Nanobody variants against a 2'-5' RNA ligase family protein

The target is a 2'-5' RNA ligase family protein, or possibly one domain of it, from a Bacillota bacterium.

Target sequence: MQRIKGSRWGMTKGQLYILRRRYPAVADFFLGITLPDEFAAEVENWRKRFAAPKTAPHITLIPPFSWSGTDQDLEEVISKSLEGISPFEIRAEGIGRFGRRVIYIDVELSQELLRVYQRVAAGLESRGVALEDRPYKPHITLATRLSPGEFSVYMEELGDYAPSETFPCQQVALFKMRVDGRKRQWQVIRQIAF

Starting nanobody, numbered sequentially like the target: QVQLQESGGGLVQAGGSLRLSCAASGSIYSGYDMTWYRQAPGKQREWVATMDYMLETDYASSVEGRFTLSRDNAKNTVYLQMNSLKPEDTAVYYCNLAQGLEDYWGQGTQVTVSS

The two are predicted to dock like this:
């Protein structure tokens, strides 16, 4: 990198570049699939009750992981992992749960969805990312961090709700954890098409 | 089976800081929560803060703004950064991991805040 003489702020472009590289930002990310607007609104309506996730409705593709490179480098790894993948259908049907802590809309683990998961996970691991080794279970969270009492109330309120939606998946969303004072929130920073 | 190991407790003056760690080992699956509780002598166990498997957090009002949860995703280790400590924060702090229908508990770590 050539240093550029003279600057408006007392630092050259090279000096600014070096400072940024000296303070790499390790940040948390996850990859998700966003929902069509009408279905997302349906999910948000159920979430209004209590114990709502703080993150917009989505299907998690790659659970949270840490990355110390640039956001652009991460996007390139993901985009390369998706080369040759064609759009496919997502099927979201029925209600499931993780113990008494999480209630969700179930998502079918199709061969196409599994392939995307595996390709992206392999791409990230080839760059040294340590991923969770739990089995992939796609789902759309309605309620999280429930107490047993809250779980019972939520299940009663759901009653006969039997969601059944099919929609195309042609991109993945890159979420970055943003910390603003005391608030921690997932924010979509990129949509990566395939 | 899951095992939890807390560390990082100790004696600190009011206004000081401590960082607690809870390292989880064993078979952990989606939908788990990691929670800190605390118990002072002669008092009921009190919920402090929870982090879910997607790193979303909730805090008791008595600690919000002073305590911060974080996690090392690769190691299933949750940290509780405790700032602006008060004598009323004195307690044994317990880590809990809840998954499925079971709860797992650590042995506890003592935090003592002197005035």
């Amino acid at each position: 990198m050539q240093r550029i003489k003279g600057s408006r702020w007392g630092m050259t472009k090279g000096q600014l570049y070096i400072l940024r590289r000296r303070y790499p930002a390790v940040a948390d990310f996850f990859l998700g699939i966003t929902l069509p607007d009408e279905f997302a609104a349906e999910v948000e309506n159920w979430r209004k009750r209590f114990a709502a996730p703080k993150t917009a409705p989505h299907i998690t593709l790659i659970p949270p992981f840490s990355w110390s490179g640039t956001d652009q480098d991460l996007e390139e790894v993901i985009s390369k992992s998706l080369e040759g993948i064609s759009p496919f259908e997502i099927r979201a049907e029925g209600i499931g749960r993780f113990g008494r802590r999480v209630i969700y809309i179930d998502v079918e683990l199709s061969q196409e969805l599994l392939r995307v998961y595996q390709r992206v996970a392999a791409g990230l691991e080839s760059r040294g990312v340590a991923l969770e080794d739990r089995p992939y279970k796609p789902h759309i969270t309605l309620a999280t961090r429930l107490s047993p009492g809250e779980f019972s109330v939520y299940m009663e309120e759901l009653g006969d709700y039997a969601p059944s939606e099919t929609f195309p998946c042609q991109q993945v969303a890159l979420f970055k954890m943003r910390v603003d004072g005391r608030k921690r929130q997932w924010q979509v920073i990129r949509q990566i098409a395939f | 089976q899951v095992q939890l190991q807390e560390s990082g407790g100790g004696l600190v003056q009011a206004g000081g800081s401590l960082r607690l760690s809870c390292a989880a080992s064993g078979s952990i699956y989606s939908g788990y929560d990691m929670t800190w509780y605390r118990q002072a002598p002669g008092k009921q166990r009190e919920w402090v803060a929870t982090m879910d498997y997607m790193l979303e957090t909730d805090y008791a009002s008595s600690v919000e703004g002073r305590f911060t949860l974080s996690r090392d995703n690769a190691k299933n280790t949750v940290y509780l950064q405790m700032n602006s400590l008060k004598p009323e924060d004195t307690a044994v702090y317990y880590c809990n991991l809840a998954q499925g229908l079971e709860d797992y508990w650590g042995q506890g770590t003592q935090v003592t805040v002197s005035s």

All structures, and the effect of every change on binding, are computed predictions rather than measurements.

1. The Y53M+D58T variant is predicted to be a worse binder than the starting design, which remains the reference. In CDR2, Y53 lies against and hydrogen-bonds to target H139, while D58 forms salt bridges with target K54 and R145. Methionine and threonine only graze the target, and the hydrogen bond from binder D52 to target T144 also disappears. Losing either the aromatic ring or the negative charge could account for the decline.

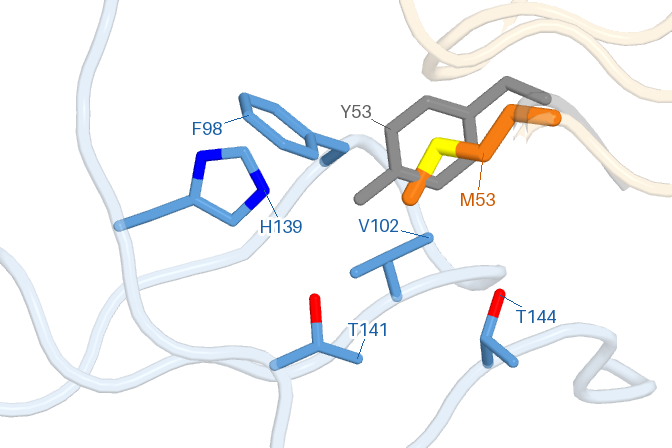
Y53M near target F98, V102, H139, T141 and T144, with the old side chain gray, the new one orange and target residues blue. In every panel, a dashed line is a polar contact in that particular model; a bond that most other predictions lack is treated as absent in the text.

2. For predicted binding, Y29W+D52E is very harmful. In the reference, Y29 of CDR1 rests against target R134, and D52 of CDR2 hydrogen-bonds to target T144 and pairs with R145. The variant cannot be placed reliably, so its contacts are unknown. Glutamate keeps the charge but may reach too far for this site, although the bulkier tryptophan could also be responsible.

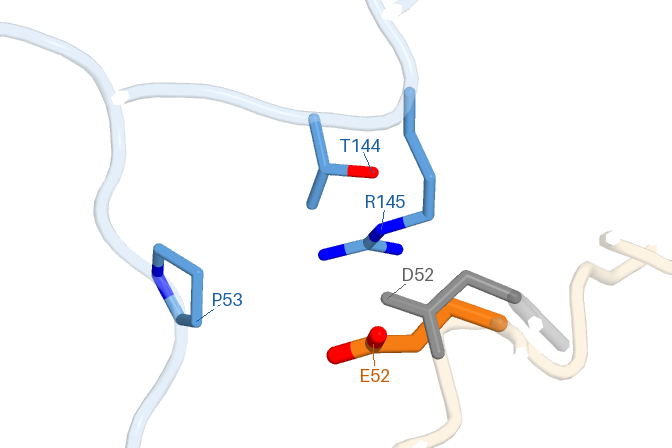
D52E beside target P53, T144 and R145.

3. Introduced into this binder, T57D+L101D is a predicted improvement, and the variant becomes the reference. In CDR2, D57 retains the backbone hydrogen bond that threonine makes to target K54 and adds a salt bridge to the same lysine. In CDR3, position 101 trades leucine's contact with target R100 for a hydrogen bond to the backbone of target G99. Extra negative charge plausibly suits this basic surface, though the two contributions cannot be separated.

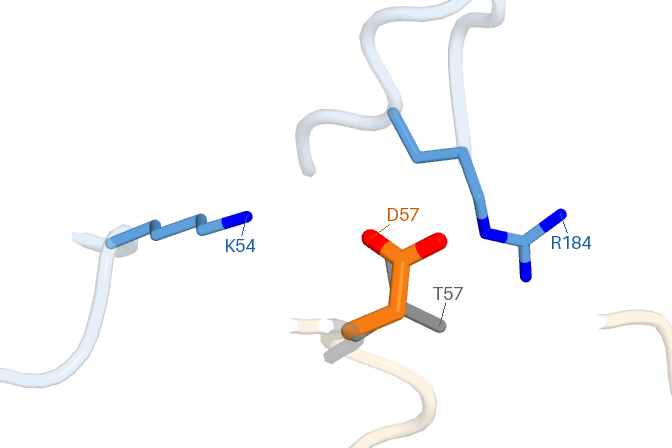
T57D with target K54 and R184.

4. D101P+D103G is expected to impair binding and is not kept. Proline gives up the hydrogen bond from binder D101 to target G99, while CDR3 position 103 has no persistent contact here as either aspartate or glycine. The pair removes negative charge near target arginines and may reshape the loop, and either effect could explain the result.

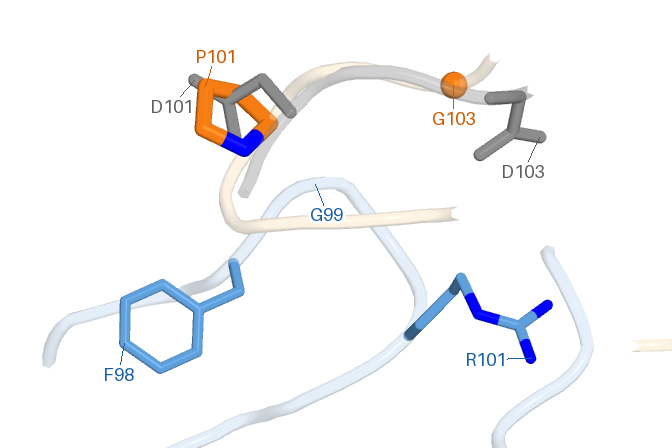
D101P+D103G near target F98, G99 and R101.

5. With D52N+N96H, the binder is predicted to bind much less tightly. Asparagine is close to aspartate in size but uncharged, and it keeps none of D52's contacts with target T144 and R145. Binder E56 also loses its salt bridge to R145, and binder Y53 its hydrogen bond to target H139. Position 96 in CDR3 makes no lasting contact before or after, so suspicion falls mainly on D52N, though an indirect effect of histidine is possible.

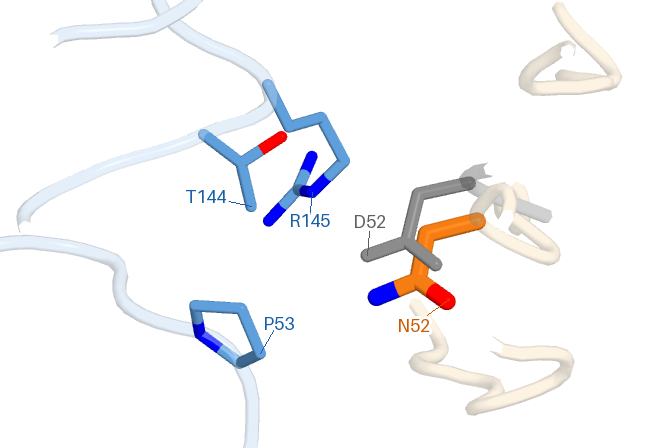
D52N alongside target P53, T144 and R145.

6. For the Y29E+M51R variant, predicted affinity falls sharply. E29 replaces tyrosine's contact with target R134 by a salt bridge. In CDR2, however, M51 only brushes target R184, whereas arginine presses a like charge against it. Nearby, binder E56 and D57 lose their salt bridges to target R145 and K54. Repulsion that unsettles CDR2 may outweigh the new ion pair.

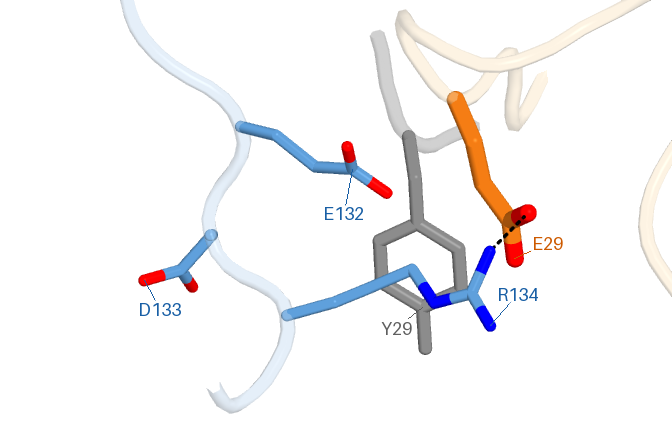
Y29E near target E132, D133 and R134.

7. The S30P+E56G variant is a far worse predicted binder than the reference and has no dependable modelled position. S30 in CDR1 had hydrogen-bonded to target E132. E56 in CDR2 is much more connected, with hydrogen bonds to the backbone of target K54 and T55, a salt bridge to R145 and contact with W186. Removing that side chain is the likelier cause, but proline may also distort CDR1.

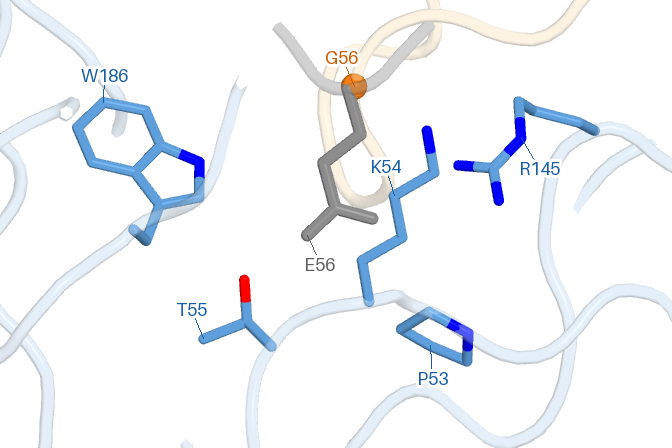
E56G, superimposed on the reference's pose, with target P53, K54, T55, R145 and W186.

8. For modelled binding, Y29T+S30R is inconsequential, and the reference stands. Threonine only skims target R134, against which Y29 had rested. R30 exchanges serine's hydrogen bond to target E132 for contact with target A130 and L131. This part of CDR1 seems tolerant, although a gain and a loss might be cancelling.

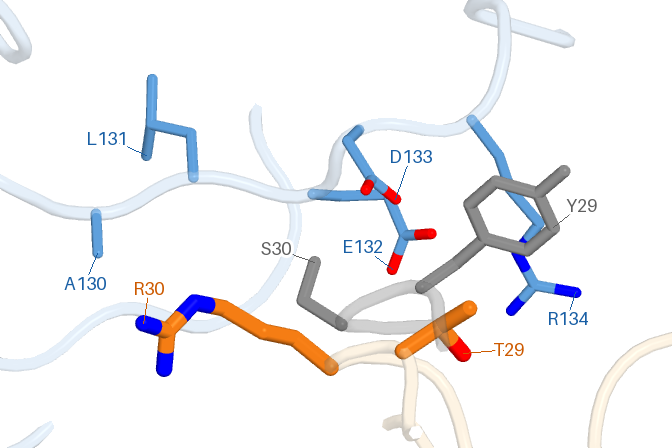
Y29T+S30R beside the target stretch from A130 to R134.

9. Introduced together, L55F+E56G is a severe predicted setback. In the reference, L55 of CDR2 fits against target D28, P64 and W186, and its backbone hydrogen-bonds to R184. The variant's binding mode is unresolved. Phenylalanine may crowd the leucine site, but E56G is common to this variant and variant 7, which points to the loss of glutamate's polar network.

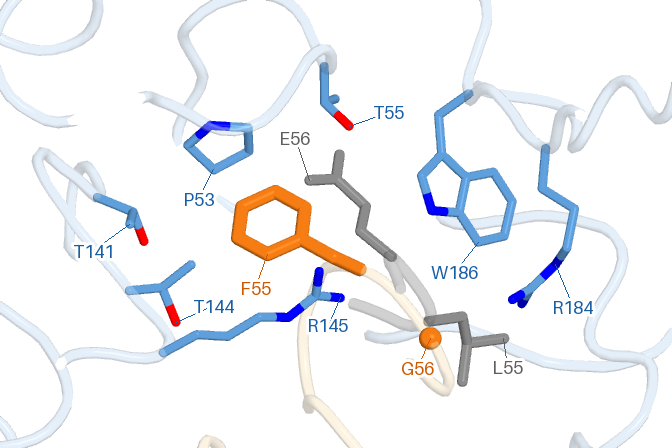
L55F+E56G among target P53, T55, R145, R184 and W186.

10. Y29L+D33I is predicted to improve binding, and both changes pass into the new reference. In CDR1, D33 by now only grazes target R101, whereas isoleucine lies against it, presumably using the arginine's hydrocarbon portion. L29 has less contact with target R134 than tyrosine did, but binder I28 now touches that residue and makes a backbone hydrogen bond to it. Binder S30 also meets target F98. A better seating of CDR1 as a whole may explain the gain.

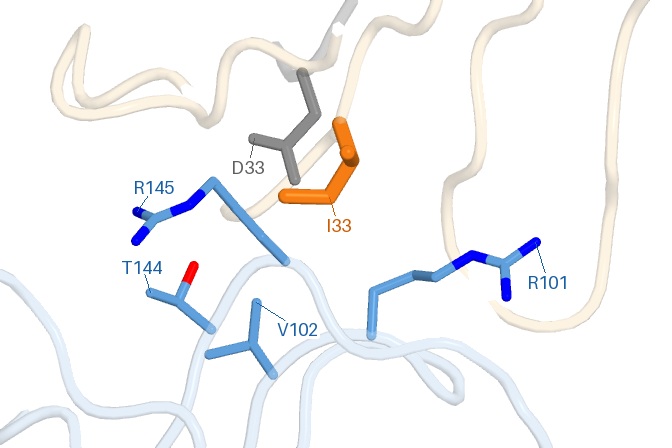
D33I with target R101, V102, T144 and R145.

11. With S30G+I33A, the binder is predicted to bind about as tightly, and the reference is unchanged. Glycine loses most of S30's contact with target F98 and its hydrogen bond to the P135 backbone, while alanine no longer reaches target R101. CDR3 may compensate: binder G100 and D101 engage target R100, and binder E102 gains a backbone hydrogen bond to target R101. Neither trimmed side chain appears indispensable.

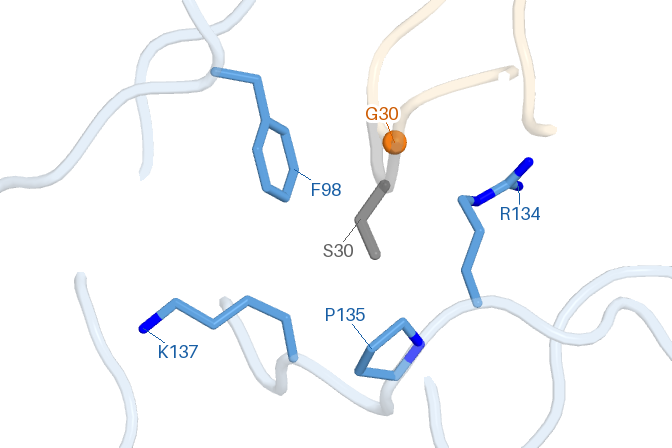
S30G near target F98, R134, P135 and K137.

12. For the G31I+D52N variant, computed affinity drops steeply. In CDR1, isoleucine fills space against target F98, V102 and H139 that glycine left largely empty, though binder Y53 loses contact with F98 and V102. N52 keeps only a faint touch on target T144 and R145, without the hydrogen bond or salt bridge. Together with variant 5, this suggests that position 52 needs its charge.

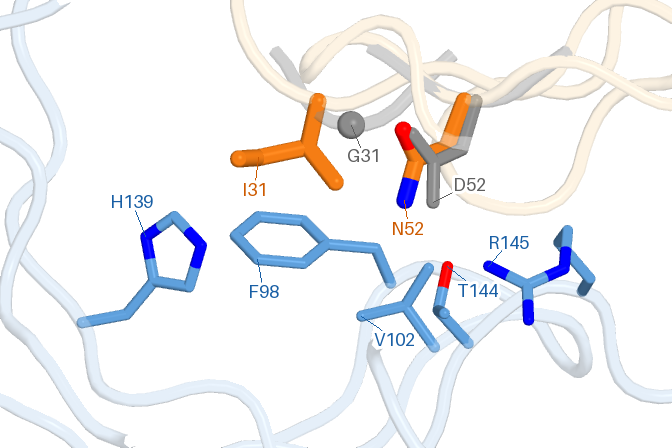
G31I+D52N with target F98, V102, H139, T144 and R145.

13. The D57T+D101L variant is predicted to be about as good a binder as the reference, which keeps both aspartates. T57 preserves the backbone hydrogen bond to target K54 but forfeits salt bridges to K54 and R184. L101 regains contact with target R100, where aspartate now makes only glancing contact. Since this reverses variant 3 at no evident cost, that earlier benefit seems to depend on the surrounding sequence.

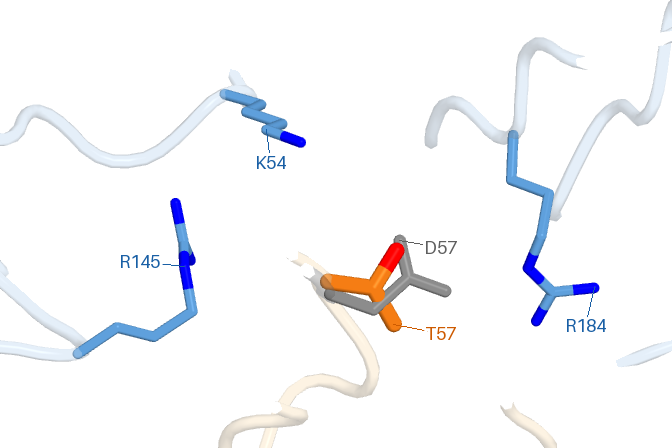
D57T beside target K54, R145 and R184.

14. For predicted binding, L55K+E56V is highly detrimental, and no trustworthy complex emerges. Lysine puts a positive charge where leucine met the nonpolar target residues P64 and W186. Valine can reproduce neither E56's side-chain hydrogen bonds around target K54 and T55 nor its salt bridge to R145. Both changes are chemically plausible causes.

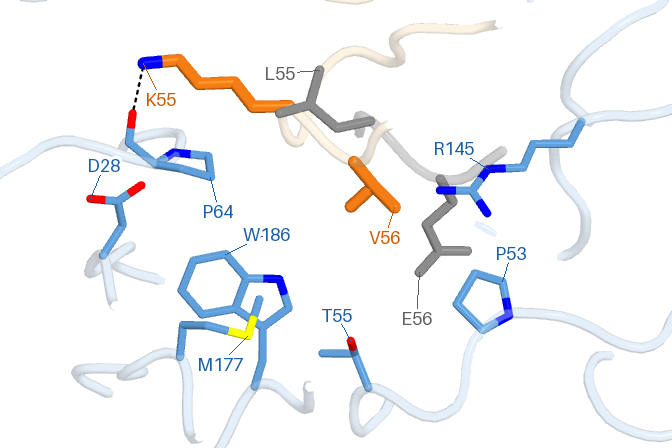
L55K+E56V among target D28, P53, T55, P64, R145 and W186.

15. Introduced into CDR1, G31Y+Y32W is a predicted improvement and gives the next reference. Where glycine scarcely reached target F98 and V102, Y31 lies against F98, K137 and H139 and hydrogen-bonds to the K137 backbone. W32 gives up tyrosine's contact with target R134 and finds no stable replacement. The contacts therefore point to Y31, whose ring and hydroxyl suit a site offering both aromatic and polar partners, although it is not tested alone.

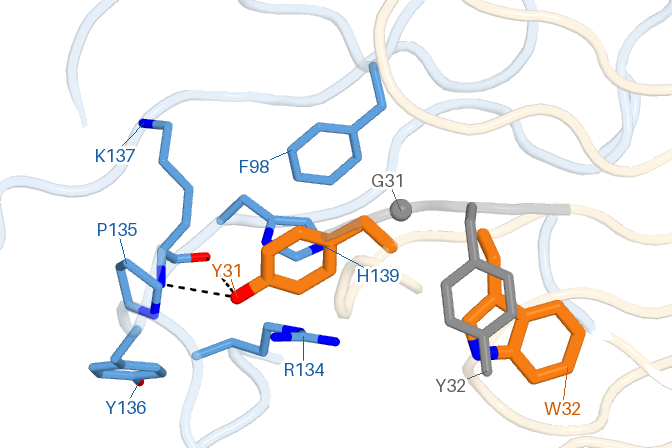
G31Y+Y32W near target F98, R134, K137 and H139.

16. Y31F+Y53R is expected to impair binding greatly, and the variant's placement is too uncertain to interpret. Both binder tyrosines had lain against target F98 and H139. Phenylalanine lacks the hydroxyl suited to bonding with the target K137 backbone, while arginine replaces the ring and hydroxyl at H139 with a flexible cation. The heavier change at position 53 may dominate, consistent with variant 1.

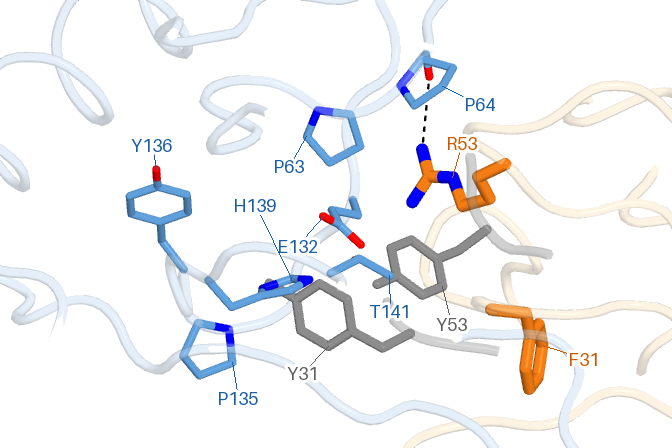
Y31F+Y53R with target P64, E132, P135, Y136, H139 and T141.

17. With M54F+L55Q, the binder is predicted to bind far less tightly, so neither change is kept. In CDR2, F54 retains methionine's contacts with target F30, T60 and P64 and adds H58 and W186. Q55 exchanges leucine's contacts with target P64 and W186 for contact with M177 and a hydrogen bond to D28. Meanwhile, binder Y31 loses target K137, and binder Y53 loses target F98. The local gains do not explain the outcome; a shift that dislodges the tyrosines might.

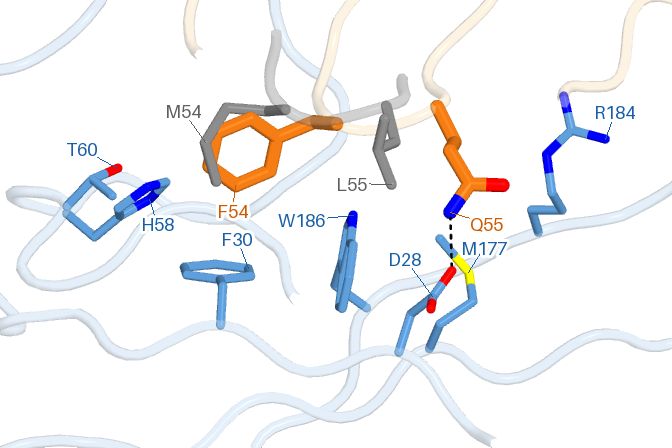
M54F+L55Q among target D28, F30, H58, T60, M177 and W186.

The best design overall is variant 15, which carries Y29L+G31Y+Y32W+D33I+T57D+L101D. It has a confidently modelled interface and is predicted to bind far better than the starting nanobody.

Final sequence: QVQLQESGGGLVQAGGSLRLSCAASGSILSYWIMTWYRQAPGKQREWVATMDYMLEDDYASSVEGRFTLSRDNAKNTVYLQMNSLKPEDTAVYYCNLAQGDEDYWGQGTQVTVSS

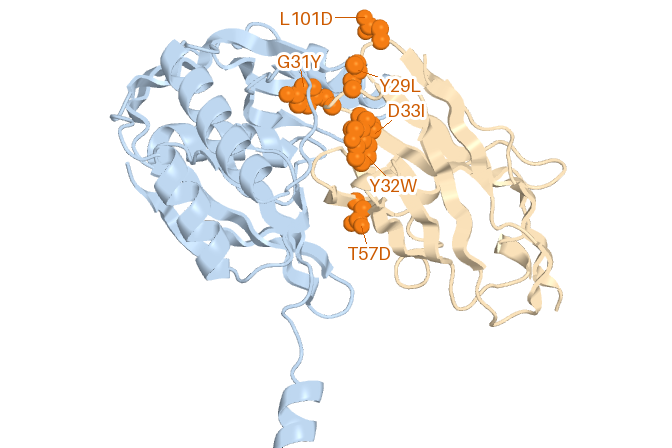
The final complex, with the target pale blue, the binder pale orange and side chains that differ from the start shown as orange spheres.

The predictions favor a binder anchored by CDR2, with acidic side chains facing the target's basic loops. Binder D52, E56 and D58 converge on target R145, with D52 also bonding to target T144, and E56 and D58 engaging target K54. Every variant that alters one of these acids is predicted to fare worse. Between them, the favored residues are Y53 against target F98 and H139, M54 against target F30, T60 and P64, and L55 against target P64 and W186.

In CDR1, the predictions favor tyrosine at position 31, reaching target F98, K137 and H139. Isoleucine at 33 fits against target R101, V102 and R145 but appears replaceable, and positions 29 and 30 accept several side chains. Aspartates at binder positions 57, 101 and 103 pair with target K54 and R184, R97, and R101, respectively, though the first two seem optional.

Because the changes come in pairs, these assignments remain inferences. The predictions argue against neutralizing or lengthening D52, removing E56, replacing Y53, placing a positive charge beside target R184, or substituting bulkier or polar residues for M54 and L55. Added local contacts do not appear to compensate for disturbing this core.